Client: The target is an AAA family ATPase from Massilia.

Target sequence: MTLVCLLGRHGSGKSTIGADLVPHGFQHTSVGVLRRLAKASQFPVDVPAALMMAMRRERAGSPMSALTAQKLVDHAAASPKAVLDGFPSSVEHLALLPAHTVFCVVWTPAKLRLQRLKHRSDTTKRVWTPGLHSEREATLPVLLWTLRRTRRCIFVSNSSTPRDAVIKMLEKLGAT

Starting binder: MIEKLMKLYERYLSEFYDVYIGNPKYSDLSKEEAEEFEKEDEELFEYYLKKYKKGDTSFFDLFDATDSKDN

Backbone model:
């Protein structure tokens, strides 16, 4: 059983990499997608209804509650290979993840990340502000600091294509 | 207090460059990409240092609490 959590600053391409892992046998769960679907009461067939109902009750802008986070982790762990993107988002979430979880940090140049965030804001009509995203990005150093001695962390560049990043990630996952 | 937090951040940078980001076992970032990653972390740290000086210690409290577990 393989569980990967994708970490990275907003706009790094985590969701695309997660989707590109699916042909390699991974169940991809995107917290951002689930939050939006839950708010729209659009429950995916392959996601437990209890998880979607718990997601619908979550407050925007706050870390996921421990109850909902446990349901999310249980859903991912039911698959032989799973990738989560958008979780963990706080230090308190780390205790819910199995000890063998691999944390993959996806890095992308800041210019490309900002271009992606601007495009996403324009096409989704979501408001984007640098200050709001700066606060969210503060969590990554704290998570990495907490994980540094107790968990397996790998780092991949997404500066060219998501397929290249996936190939590099699979190579590092296989080098056990 | 600020001196303690600066040393904690310098230790964070050292561990990630010497152990993880610079190590091909864990990272496929080029030297140039790793330097850019570090620069982004420095900018984020400086942003929160300014907030700390104005009374917002929240970011550094998380770092300090984590380091206390290591002691």
């Amino acid at each position: 059983m393989t569980l990967v959590c994708l970490l990275g600053r907003h706009g790094s391409g985590k969701s695309t990499i997660g989707a590109d892992l699916v042909p390699h046998g991974f169940q991809h769960t995107s917290v951002g997608v689930l939050r939006r679907l839950a708010k729209a009461s659009q429950f995916p067939v392959d996601v437990p209804a209890a998880l979607m109902m718990a997601m619908r009750r979550e407050r925007a802008g706050s870390p996921m509650s421990a109850l909902t986070a446990q349901k999310l982790v249980d859903h991912a762990a039911a698959s032989p290979k799973a990738v989560l993107d958008g979780f963990p988002s706080s230090v308190e979430h780390l205790a819910l993840l199995p000890a063998h979880t691999v944390f993959c940090v996806v890095w992308t140049p800041a210019k490309l990340r900002l271009q992606r965030l601007k495009h996403r804001s324009d096409t989704t009509k979501r408001v984007w502000t640098p200050g709001l995203h700066s606060e969210r990005e503060a969590t990554l150093p704290v998570l990495l600091w907490t994980l540094r001695r107790t968990r397996r962390c790998i780092f991949v560049s997404n500066s060219s294509t998501p397929r290249d990043a996936v190939i590099k990630m699979l190579e590092k996952l296989g080098a056990t | 207090m600020i001196e303690k937090l600066m040393k904690l951040y310098e230790r964070y940078l050292s561990e990630f460059y010497d152990v993880y980001i610079g190590n091909p076992k864990y990272s496929d970032l080029s030297k140039e990409e790793a330097e850019e990653f570090e620069k982004e972390d420095e900018e984020l740290f400086e942003y929160y240092l300014k907030k700390y000086k104005k009374g917002d210690t929240s970011f550094f409290d998380l770092f300090d609490a984590t380091d206390s577990k290591d002691n």

Consultant: None of these binders has been made or tested; all structures and binding effects are predictions.

Client: Is the F63L mutant a stronger binder than the starting design?

Consultant: No, it is predicted to be about equivalent. Phe63, in the binder's third helix, rests against target Pro141, Val142 and Trp145. Leucine keeps the latter two while binder Phe59 picks up Pro141, so the ring seems dispensable. The starting design remains the baseline.

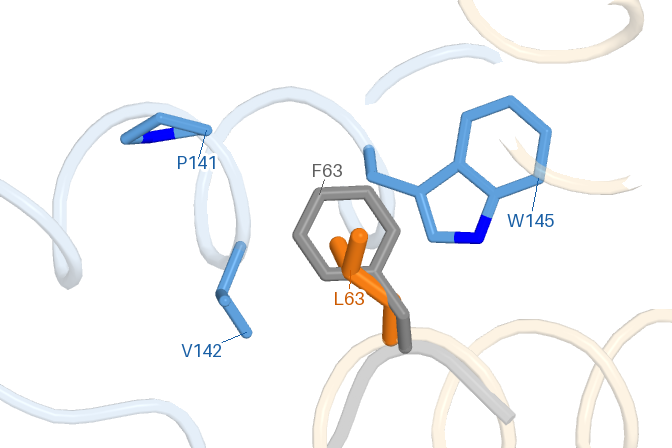
F63L beside target Pro141, Val142 and Trp145, with the old side chain gray, the new one orange and target residues blue. The close-ups each come from a single predicted structure, whose polar contacts are dashed; some don't hold up in repeat predictions, and the text doesn't count them.

Client: Would S27E leave binding unaffected?

Consultant: No, predicted binding drops. Binder Ser27, in a loop, only grazes target Phe155 and Lys172. The mutant has no reliable docking position, and those slight contacts don't explain why.

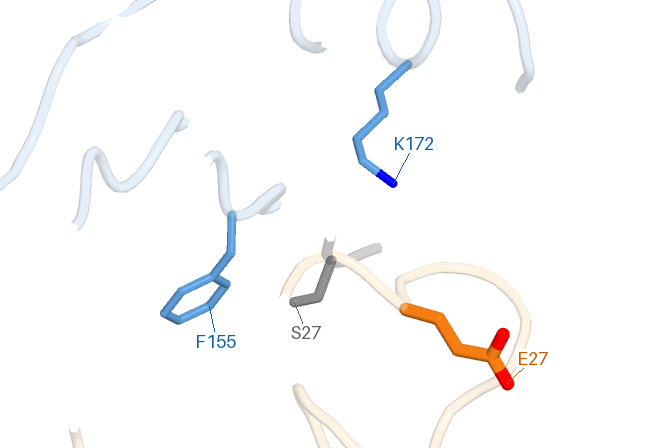
S27E with target Phe155 and Lys172.

Client: What does L8A/P24G/E33D do to complex formation?

Consultant: It is predicted to disfavour it, leaving no dependable pose. Binder Leu8 leans on target Trp145, the binder's Pro24 backbone hydrogen-bonds to target Lys172, and binder Glu33 to target Ser157 and Ser159. Shorter side chains or a floppier loop could each be responsible.

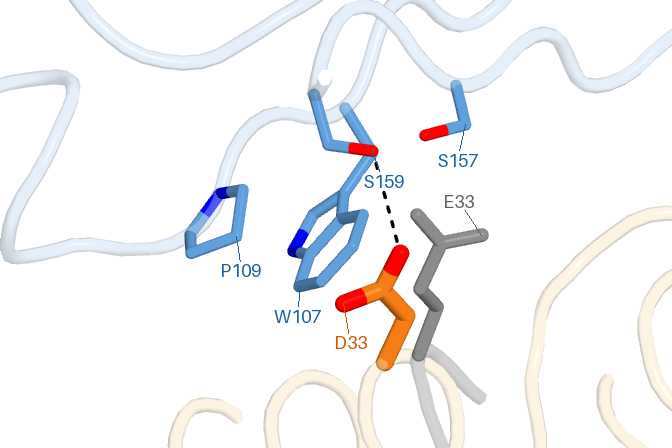
E33D with target Trp107, Pro109, Ser157 and Ser159.

Client: Does E15D/F16I/Y26N bind more strongly than the baseline?

Consultant: Yes, it is predicted to, and it becomes the baseline. In the binder's first helix, Asp15 keeps the salt bridges to target Arg148 and Arg149 and now also packs against Arg148. Binder Ile16 retains target Leu144 but gives up Phe155. Binder Asn26 preserves the loop's backbone pairing with that phenylalanine. No single mutation can be credited.

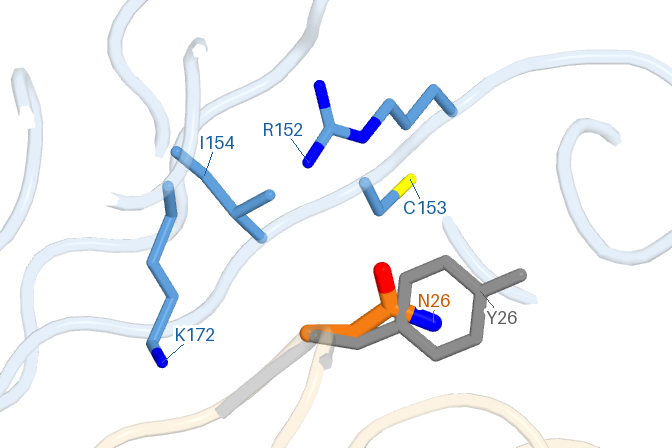
Y26N with target Arg152, Cys153, Ile154 and Lys172.

Client: Is it true that I16Y/E33V leaves binding unchanged?

Consultant: No, predicted binding falls sharply, and the placement becomes uncertain. Binder Ile16 touches target Leu144, where phenylalanine also fit, so bulk alone is a poor explanation. Valine at binder position 33 cannot make glutamate's hydrogen bonds to the target serines, which may matter more.

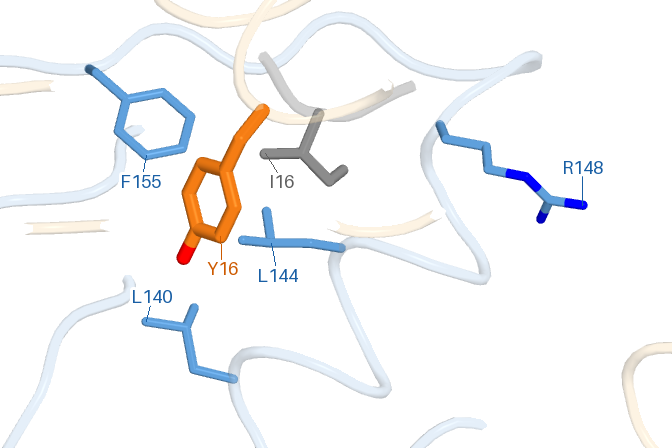
I16Y laid onto the earlier design's pose, with target Leu140, Leu144, Arg148 and Phe155.

Client: Predict the effect of D28K/F63M on complex formation.

Consultant: It is predicted to be strongly disfavoured, with no convincing pose. Binder Asp28 hydrogen-bonds to the target backbone at Phe155 and Ser157 and forms a salt bridge with target Lys168. Lysine would bring like charges together. Binder position 63 has already tolerated leucine, so I suspect D28K, though it isn't isolated.

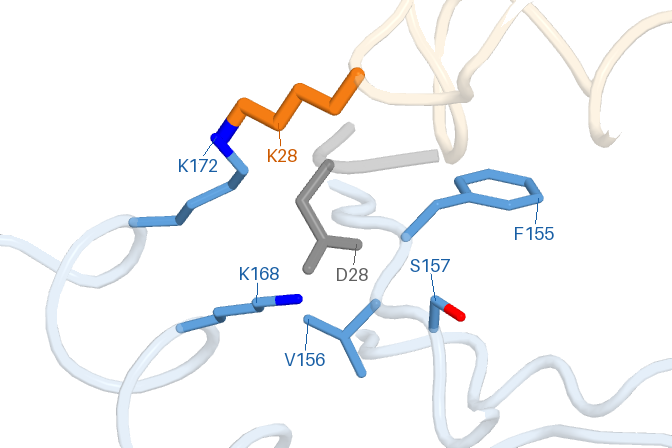
D28K laid onto the earlier design's pose, with target Phe155, Val156, Ser157, Lys168 and Lys172.

Client: Is L8M/D15S/Y20W a stronger binder?

Consultant: No, predicted binding is about the same, so the baseline stays. Binder Met8 loses touch with target Trp145, and binder Ser15 forfeits the salt bridges. Binder Trp20 lacks tyrosine's hydrogen bonds to the target backbone but extends its packing to target Leu144 and Leu147. Gains and losses may cancel.

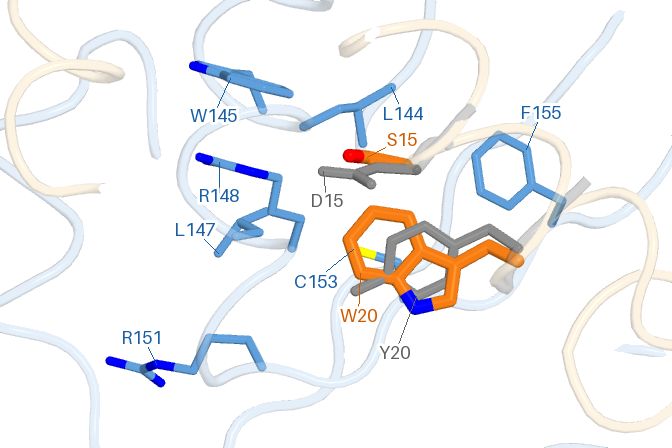
Y20W and D15S with target Leu144, Trp145, Leu147, Arg148, Arg151, Cys153 and Phe155.

Client: Would binding be unaffected by E36F/Y48R/L62F?

Consultant: No, a large drop is predicted, and the binder finds no settled position. Its Glu36, Tyr48 and Leu62 lie against target Trp107, Ala138 and Val142, respectively. New rings might crowd those surfaces, and arginine might suit the small nonpolar alanine poorly, but the effects can't be separated.

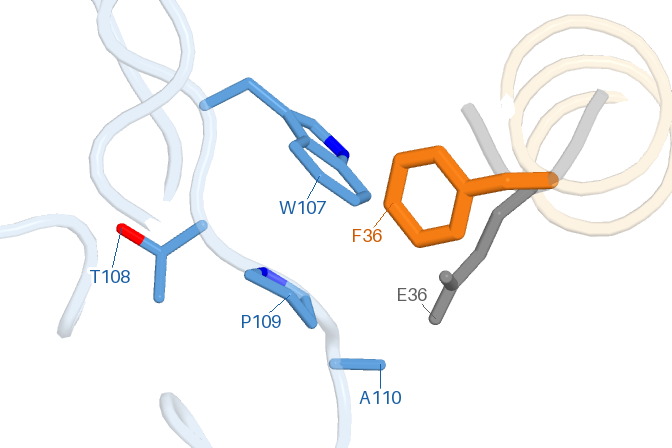
E36F laid onto the earlier design's pose, with target Trp107, Thr108, Pro109 and Ala110.

Client: How does Y12D/D28H affect complex formation?

Consultant: It is predicted to hinder it severely, again without a trustworthy pose. Binder Tyr12 covers target Pro141 and Trp145, a nonpolar patch ill suited to aspartate. Histidine at binder position 28 is bulkier and cannot form the salt bridge to target Lys168. Either could hurt.

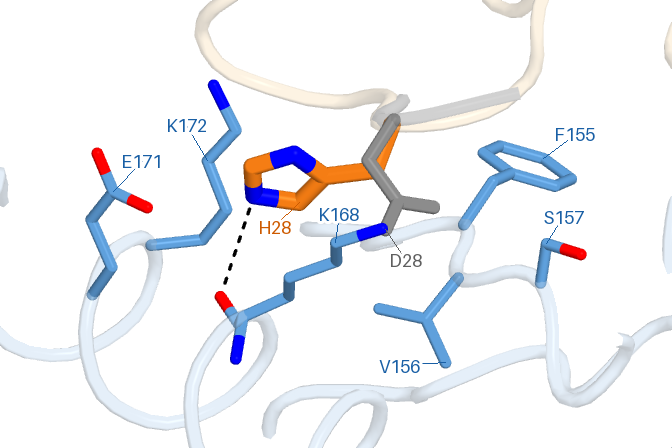
D28H with target Phe155, Val156, Ser157, Lys168, Glu171 and Lys172.

Client: Is E33Y stronger than the baseline?

Consultant: No, it is predicted to be far weaker, with no reliable pose. Glu33, in the binder's second helix, lies along target Trp107 and hydrogen-bonds to Ser157 and Ser159. The site appears to need both glutamate's reach and its carboxylate, which would also fit the mutants carrying aspartate or valine.

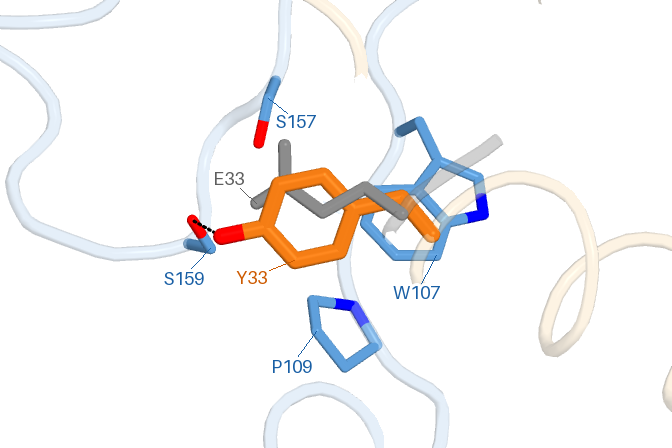
E33Y with target Trp107, Pro109, Ser157 and Ser159.

Client: Does T66I leave binding as it is?

Consultant: No, predicted binding rises, making this the baseline. Thr66, in the binder's third helix, has no consistent target contact in the previous baseline, whereas isoleucine packs against target Trp145. Replacing a hydroxyl with hydrocarbon probably covers that ring better. Binder Asp67 also gains a salt bridge to target Arg148.

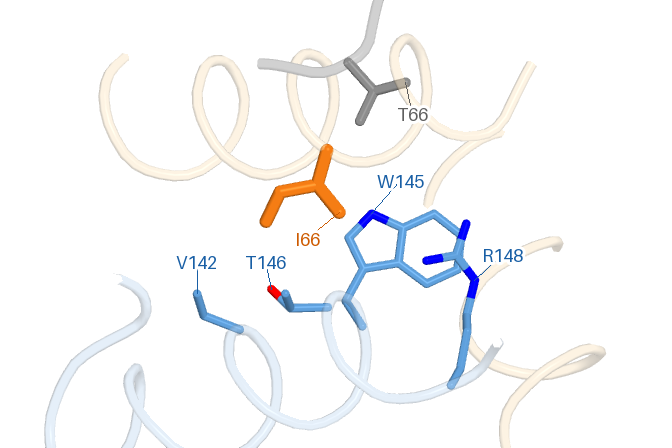
T66I with target Val142, Trp145, Thr146 and Arg148.

Client: Predict the outcome of D28T/F63L for complex formation.

Consultant: It is predicted to be strongly favoured, and this mutant becomes the baseline. Binder Thr28 keeps the hydrogen bonds to the target strand and adds packing against target Lys172. Binder Leu63 touches only target Trp145. F63L alone was neutral in the starting design, which points to D28T, although the background differs. A compact residue that favours strand geometry may suit position 28, with negative charge unnecessary.

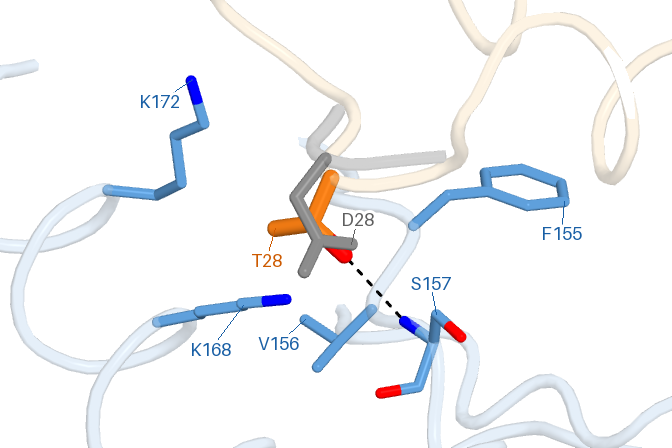
D28T with target Phe155, Val156, Ser157, Lys168 and Lys172.

Client: Does Y20I give a stronger binder?

Consultant: No, a far weaker one is predicted. Binder Tyr20 packs against target Leu144, Arg148, Cys153 and Phe155 and hydrogen-bonds to the backbone of the first two. Isoleucine reaches only Cys153 and Phe155. Since a mutant with tryptophan held level without those hydrogen bonds, a large ring may be what counts.

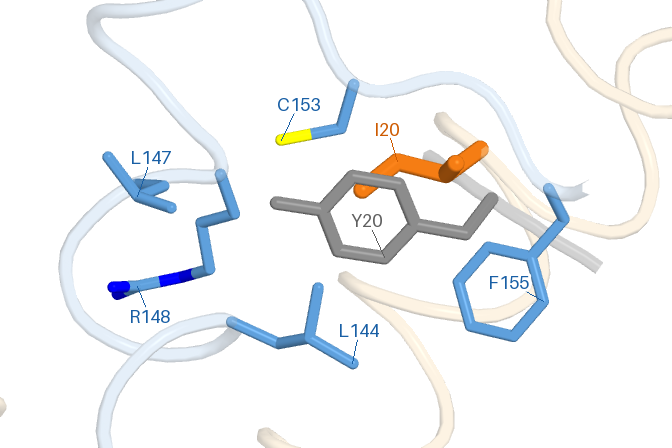
Y20I with target Leu144, Leu147, Arg148, Cys153 and Phe155.

Client: Is Y20I/L62K neutral for binding?

Consultant: No, predicted binding drops. Binder Ile20 sheds the same contacts, while binder Lys62 touches target Val142 as leucine did. The loss is smaller than with Y20I alone, for reasons the contacts don't reveal.

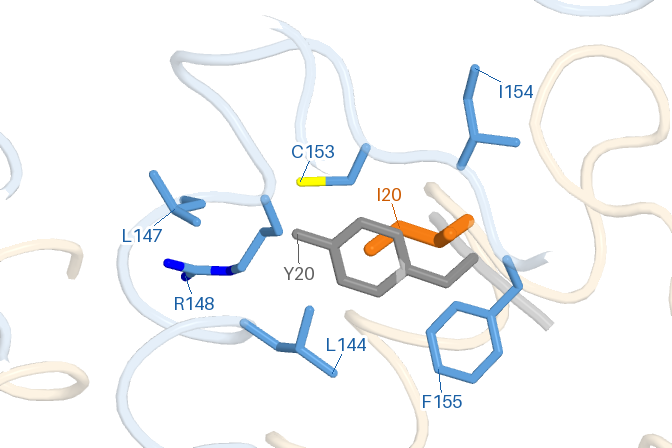
Y20I with target Leu144, Leu147, Arg148, Cys153, Ile154 and Phe155.

Client: What about complex formation with Y20I/L29F?

Consultant: It is predicted to be strongly disfavoured. Binder Ile20 reaches target Arg148 here but still lacks tyrosine's hydrogen bonds and its contact with target Leu144. In the binder's loop, Phe29 adds target Val156 to leucine's contacts with Trp107, Phe155 and Ser157, without compensating.

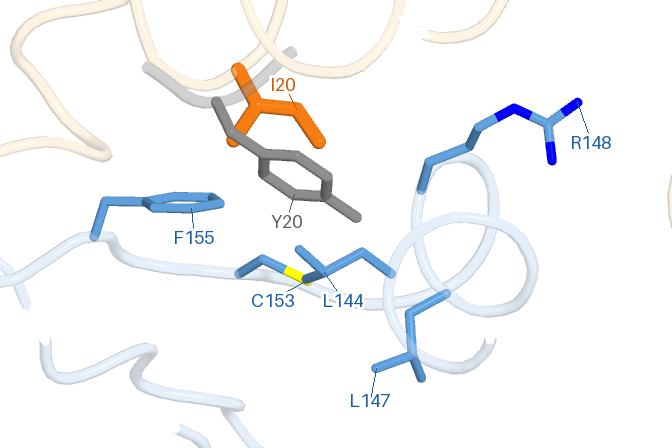
Y20I with target Leu144, Leu147, Arg148, Cys153 and Phe155.

Client: Is L29F/E38L stronger than the baseline?

Consultant: No, it is predicted to be weaker. Binder Phe29 again adds target Val156, and binder position 38 has no lasting target contact with either residue. The contacts don't account for the loss, though the ring may fit less comfortably than leucine.

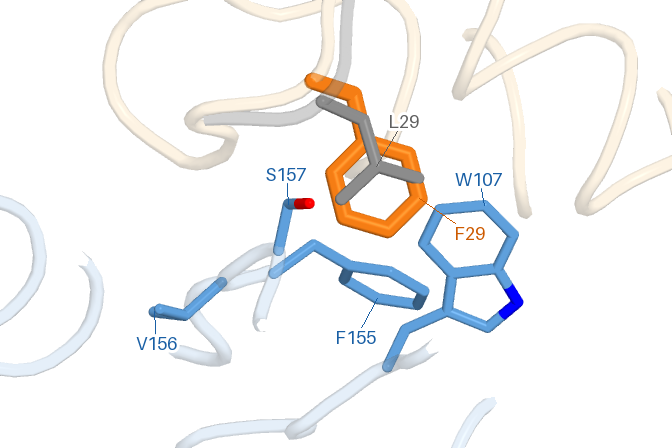
L29F with target Trp107, Phe155, Val156 and Ser157.

Client: Would V19L/L29F leave binding unaffected?

Consultant: No, predicted binding drops. Binder Leu19 lies against target Arg148 as valine did, and binder Phe29 makes the same contacts as before, but binder Tyr20 loses target Leu144. Every mutant with L29F fares worse, which casts suspicion on it, though it never appears alone.

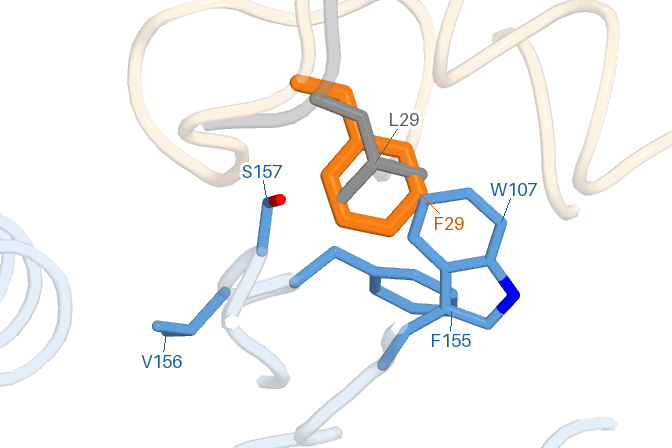
L29F with target Trp107, Phe155, Val156 and Ser157.

Client: Which design is best overall?

Consultant: The one carrying E15D/F16I/Y26N/D28T/F63L/T66I. It has a confidently modelled interface and is predicted to bind far better than the starting design.

Final binder: MIEKLMKLYERYLSDIYDVYIGNPKNSTLSKEEAEEFEKEDEELFEYYLKKYKKGDTSFFDLLDAIDSKDN

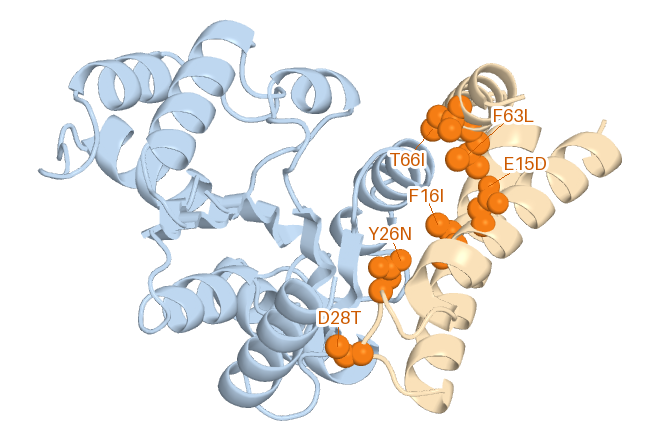
The final complex, with the target pale blue, the binder pale orange and side chains that differ from the start as orange spheres.

Client: What does this target want from a binder?

Consultant: The predictions favour nonpolar cover for the target helix bearing Pro141, Val142 and Trp145, supplied by binder Tyr12, Leu62, Leu63 and especially Ile66. Binder position 20 does best with a large aromatic spanning target Leu144 to Phe155. Binder Asp15 and Asp70 complement target Arg148, though the charge at 15 may be replaceable.

Along the target strand from Phe155 to Ser157, they favour backbone pairing through binder positions 26 and 28, with compact threonine at 28 and leucine at 29. Binder Glu33 should stay, reaching target Ser157 and Ser159.

The clearest things to avoid in the binder are isoleucine at 20, tyrosine at 33 and glutamate at 27. On evidence from combined mutations only, the predictions also disfavour aspartate or valine at 33, lysine or histidine at 28, aspartate at 12 and phenylalanine at 29.